# Fitting a nanobody to an ATP synthase epsilon chain

How can a binder cover oily side chains without stranding the polar groups between them? This site on the ATP synthase epsilon chain from Mycoplasmatota poses that problem: its strands mix aromatic and aliphatic residues with threonines and asparagines, bordered by loops and helices. Covering nonpolar surface is generally favorable, but a polar group taken out of water needs a new partner.

Target sequence: MANNKTHLTITTPTKVFYEGMVNIVTLKTPNGYIGLQANKSPFFSNIEIGNLYINSEKDKDFQRCAIGGGLVYADSQRVNIITDDIVYFKDIDLSRANRDKEWALEQMQIHQNSNSKFSLEIKLKKALSKIEAYNEINKK

Starting nanobody: EVQLVESGGGLVQAGGSLRLFCAASGFTVSDYDIAWLRQAPGKRREWVALINSDGRTFYADSVKDRFTISRDNAKNTVSLQMNSLKPEDTAIYFCARLEALLPDLWGQGTQVTVSS

Every structure here, and every gain, loss or tie, is computed rather than measured. Numbering runs sequentially along each chain, without an antibody scheme. Each trial makes one swap in the binder and is compared with the incumbent, the best design so far, which stays unless beaten.

## The CDR3 and CDR2 loops

Trial 1. What does L102K do in CDR3?

Result: The modelled interaction gets much weaker. Binder L102 rests against target T11, T12 and P13, whereas the lysine variant has no reliable placement. A charge may be poorly accommodated there.

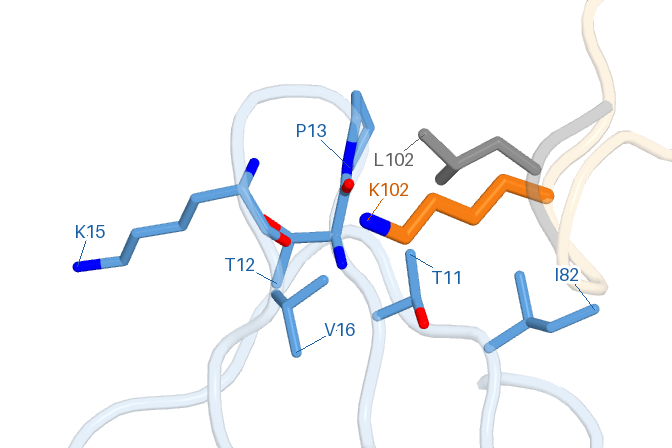
L102K overlaid on the earlier pose near target T11, T12 and P13, with the old side chain gray, the new orange and target residues blue. In every panel, a dashed line is a polar contact in that particular model; the text counts only contacts that most of the models share.

Trial 2. How does L50K fare in CDR2?

Result: It greatly weakens the modelled interaction. The leucine lies against target F44 and Y73, and with lysine the docking becomes uncertain. Burying a charge beside these rings probably costs too much.

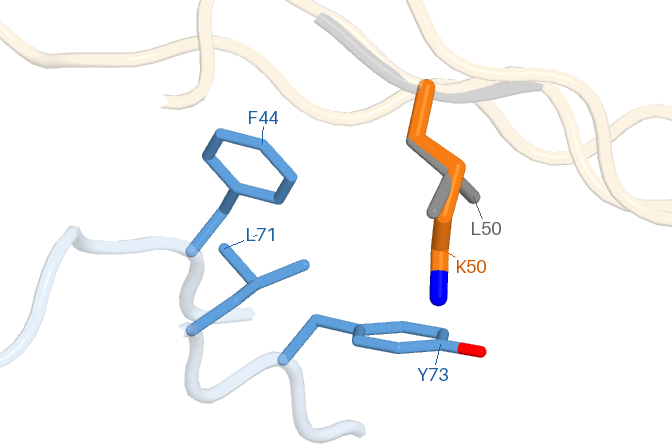
L50K overlaid on the earlier pose, with target F44, L71 and Y73.

Trial 3. What follows from L102H?

Result: Again the modelled interaction is far weaker. No dependable arrangement replaces leucine's fit against target T11, T12 and P13. Histidine is usually neutral, so its rigid ring is a likelier problem than charge.

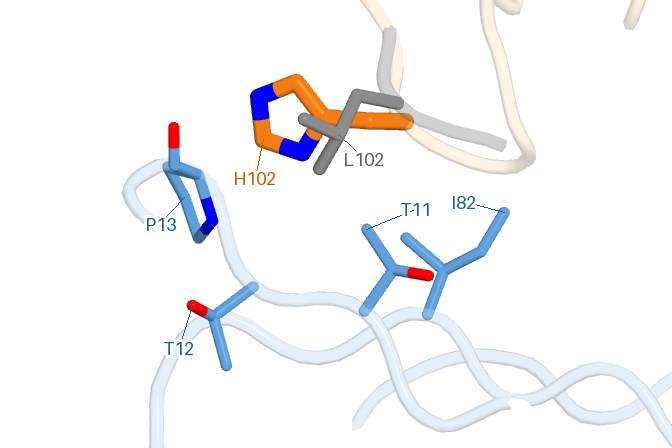
L102H overlaid on the earlier pose, with target T11, T12 and P13.

## Around target Y73

Trial 4. What is the effect of D33S in CDR1?

Result: The modelled interaction weakens sharply. Binder D33 hydrogen-bonds to target Y73, and the serine variant cannot be placed with confidence. Serine can form hydrogen bonds too, but may lack the carboxylate's reach and accepting strength.

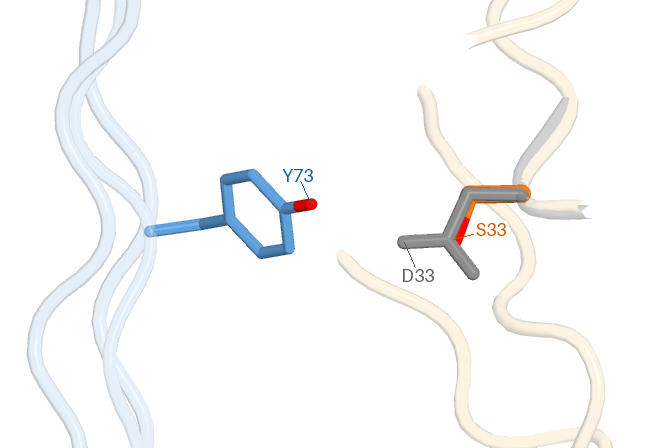
D33S overlaid on the earlier pose, with target Y73.

Trial 5. How does F58K change things in CDR2?

Result: A much weaker modelled interaction follows. Phenylalanine nestles against target F44 and Y73, while lysine leaves the binding geometry unresolved. A thin, charged chain seems a poor substitute for a flat ring.

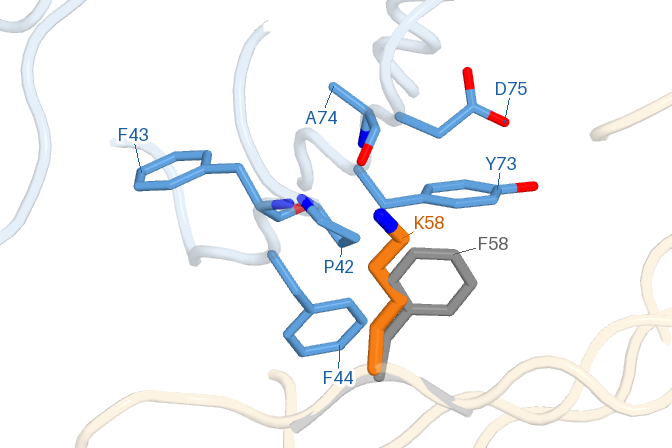
F58K overlaid on the earlier pose, with target F44 and Y73.

Trial 6. And F58W, at the same position?

Result: The modelled interaction gets stronger, and this variant becomes the incumbent. Tryptophan keeps the packing against target F44 and Y73 and adds a hydrogen bond to the backbone of target A74. The gain plausibly comes from its indole, which offers both an aromatic face and an NH donor.

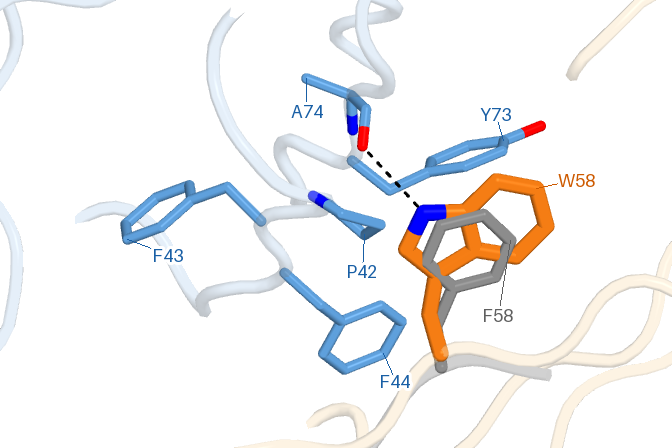
F58W with target F44, Y73 and A74.

Trial 7. With W58 carried forward, what does D33I do?

Result: It makes the modelled interaction much weaker. Isoleucine cannot reproduce the hydrogen bond to target Y73 and finds no lasting contact of its own. Binder L101 also loses touch with target T9, suggesting that the disturbance spreads beyond CDR1.

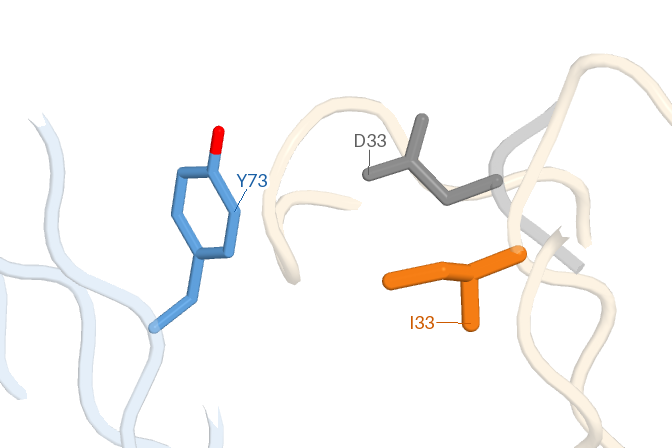
D33I with target Y73.

## CDR3 and the flank of CDR2

Trial 8. How does the isomer swap L102I fare?

Result: The modelled interaction becomes far weaker. In the incumbent, L102 touches target P13; with isoleucine, no trustworthy pose emerges. The two residues match in size and oiliness, so branching next to the backbone is the likely obstacle.

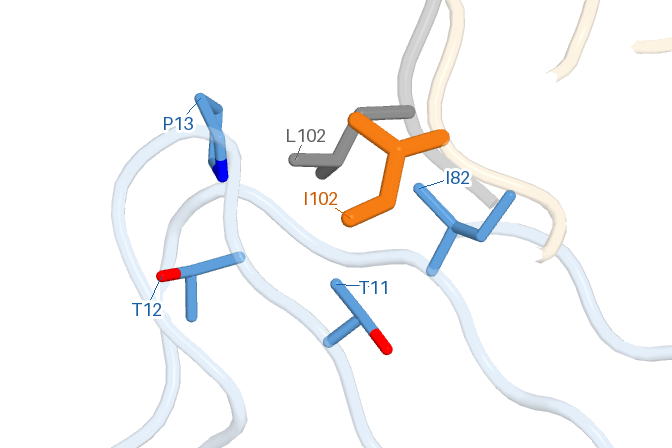
L102I with target T11, T12 and P13.

Trial 9. What happens next door with L101F?

Result: The modelled interaction weakens. Leucine sits against target T9 and N80, whereas phenylalanine keeps N80, leaves T9 and reaches Y73 and I82. These contacts do not readily explain the loss, but touching new residues evidently need not help.

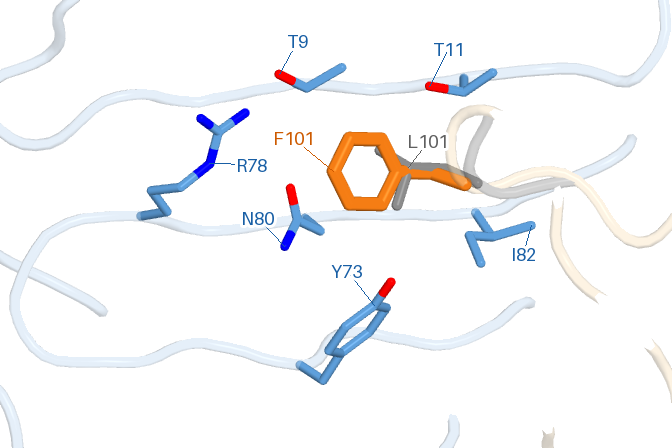
L101F with target T9, Y73, N80 and I82.

Trial 10. What comes of R56K in CDR2?

Result: A large weakening of the modelled interaction. Arginine leans on target D75 and forms a salt bridge with it, while lysine holds no persistent contact. The charge is unchanged, which points to arginine's reach and broad guanidinium group as the useful features.

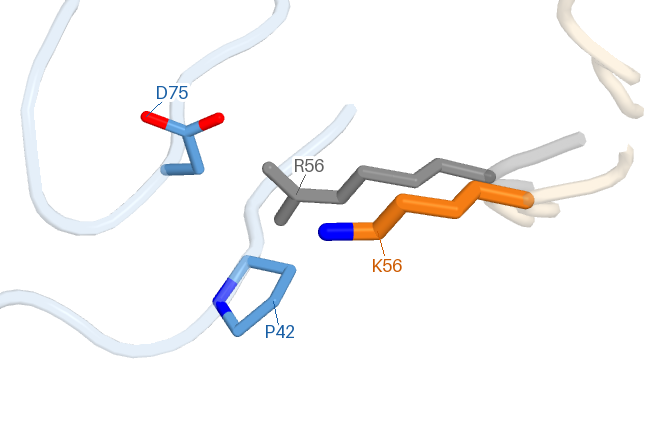
R56K with target P42 and D75.

Trial 11. What does L98D do in CDR3?

Result: The modelled interaction is much weaker. Binder L98 meets target I82, and the aspartate variant has no convincing docked position. An isoleucine neighbor offers a carboxylate nothing in return for lost water, a likely source of the penalty.

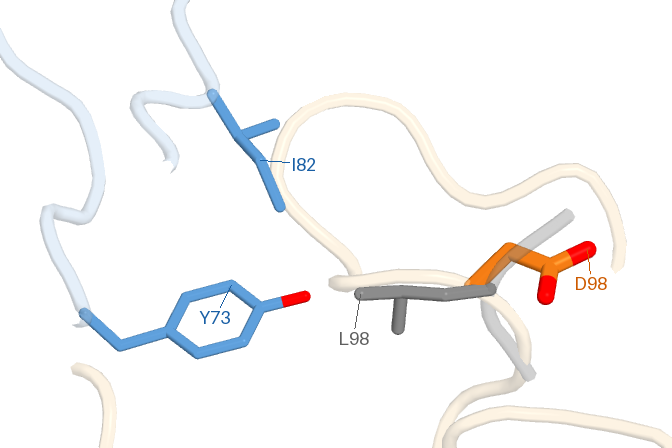
L98D overlaid on the earlier pose, with target Y73 and I82.

## The aromatic patch and neighboring strands

Trial 12. How does W58I compare with the incumbent?

Result: Its modelled interaction is far weaker. Tryptophan covers target F44 and Y73 and bonds to the A74 backbone, but isoleucine yields no reliable complex. Oiliness alone seems insufficient at this position.

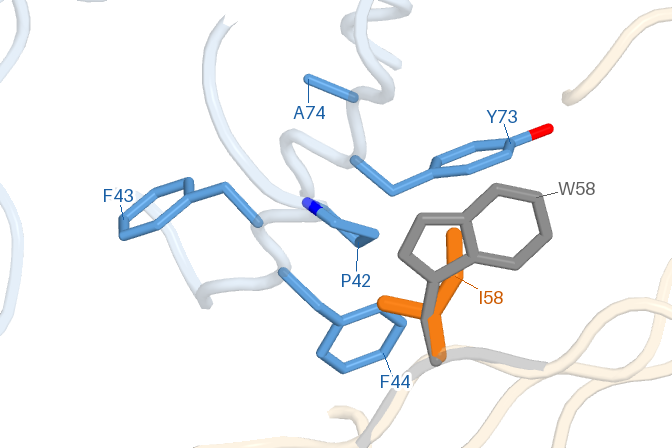
W58I overlaid on the earlier pose, with target F44, Y73 and A74.

Trial 13. What is the effect of L101R?

Result: The modelled interaction stays about level, so the incumbent keeps L101. Arginine gives up target T9, still lies against N80 and now hydrogen-bonds to it. It also brings positive charge close to target R78, so gains and costs may cancel.

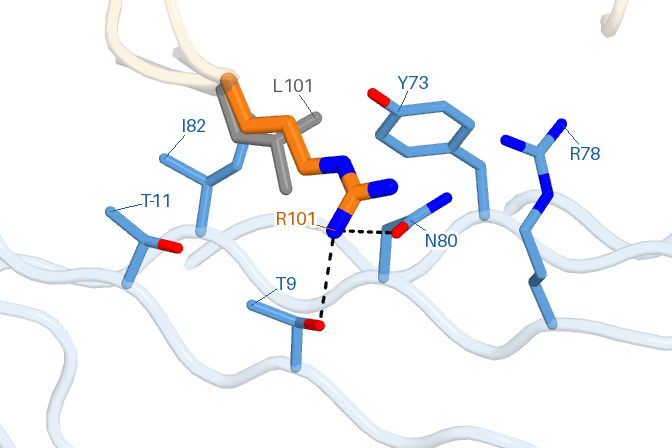
L101R with target T9, R78 and N80.

Trial 14. What follows from W58D?

Result: It leaves the modelled interaction much weaker, with the binder's placement in doubt. Aspartate has neither a ring to lay against target F44 and Y73 nor a side-chain donor for the A74 backbone, which may explain the loss.

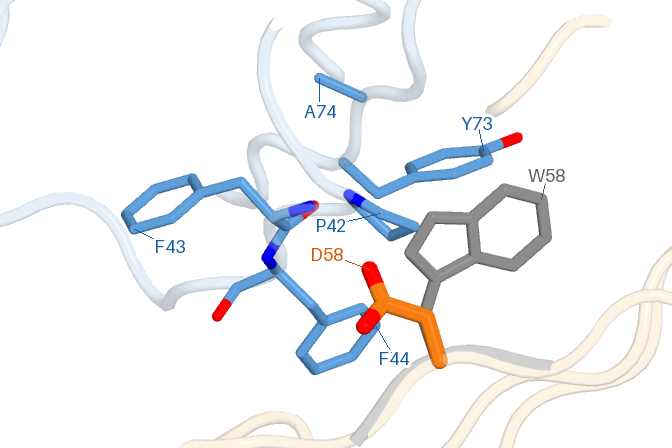
W58D overlaid on the earlier pose, with target F44, Y73 and A74.

Trial 15. And W58V?

Result: The modelled interaction gets weaker. The binder adopts a different pose, in which valine touches target L71 instead of F44, Y73 and A74. It appears too small to hold the original arrangement, and the altered docking may be why it loses less than isoleucine.

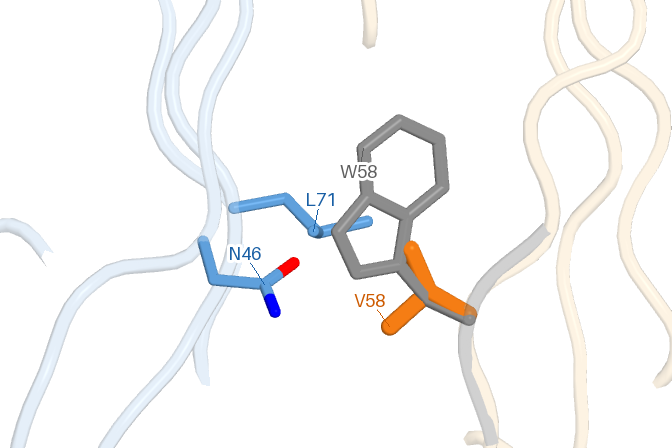
W58V with target N46 and L71, the old binder overlaid on the new pose.

Trial 16. How does D33R fare in CDR1?

Result: The modelled interaction weakens greatly. Arginine rests on target Y73 without aspartate's hydrogen bond, and the binder shifts. Framework R44 loses its bond to the target G68 backbone and its packing against I122, though it also leaves the like charge of target K126. Every replacement tried at position 33 suggests that the carboxylate helps position the binder.

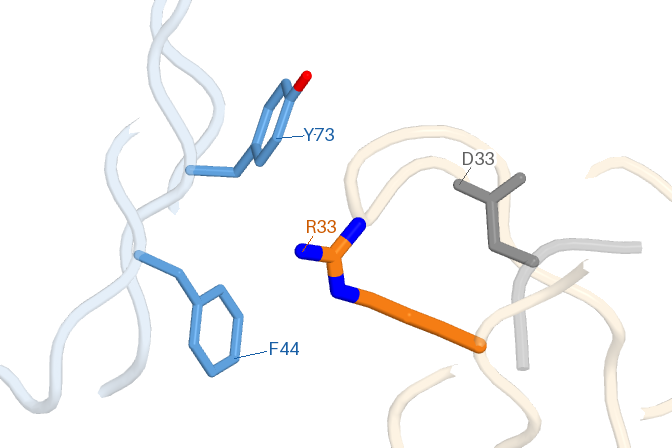
D33R with target F44 and Y73.

Trial 17. What does L102Q do in CDR3?

Result: The modelled interaction gets much stronger, and this variant becomes the incumbent. Where leucine touches target P13, glutamine fits against T11, T12 and P13, hydrogen-bonding to the T11 side chain and the backbones of T11 and T83. Binder L101 also gains contact with target Y73. A flexible, neutral amide that both donates and accepts probably satisfies these polar groups in a way that lysine, histidine and isoleucine cannot.

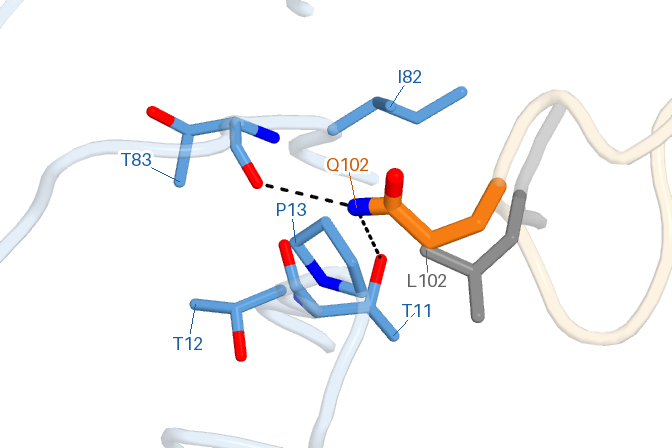
L102Q with target T11, T12, P13 and T83.

## What this target wants

The best design carries F58W and L102Q. Its modelled interaction is much stronger than the starting nanobody's, and its interface is predicted with confidence.

Final nanobody: EVQLVESGGGLVQAGGSLRLFCAASGFTVSDYDIAWLRQAPGKRREWVALINSDGRTWYADSVKDRFTISRDNAKNTVSLQMNSLKPEDTAIYFCARLEALQPDLWGQGTQVTVSS

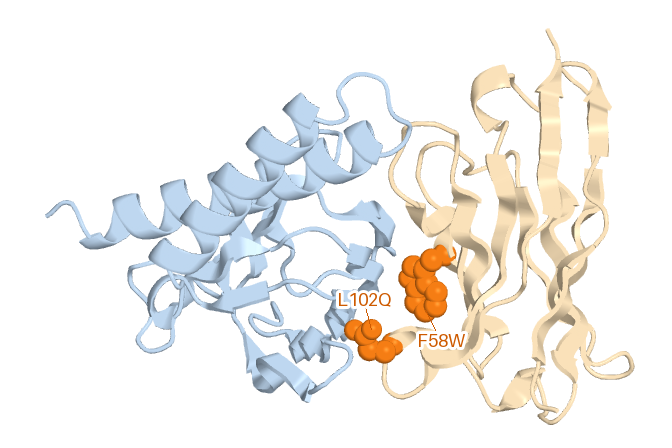
The whole final complex, with the target pale blue, the binder pale orange and the side chains changed from the start as orange spheres.

The predictions favor side chains that combine close packing with well-placed hydrogen bonds. At binder position 58 that means an aromatic ring over target F44 and Y73, best of all tryptophan, which also bonds to the A74 backbone. At 102 it means glutamine, reaching target T11 and T83.

They also favor keeping binder D33 for target Y73, binder R56 for target D75, and leucine at 50 and 98, although L98 makes no steady contact in the final model. Position 101 is more forgiving, accepting leucine or arginine, with phenylalanine doing less well. Framework R44, W47 and A60 also contact the target but remain untested.

The swaps to avoid, by these predictions, are lysine at 50, 58 or 102, aspartate at 58 or 98, branched aliphatic residues at 58, histidine at 102 and any loss of the carboxylate at 33. Even look-alikes, such as lysine for R56 or isoleucine for L102, are strongly disfavored, so shape appears to matter here as much as chemical class.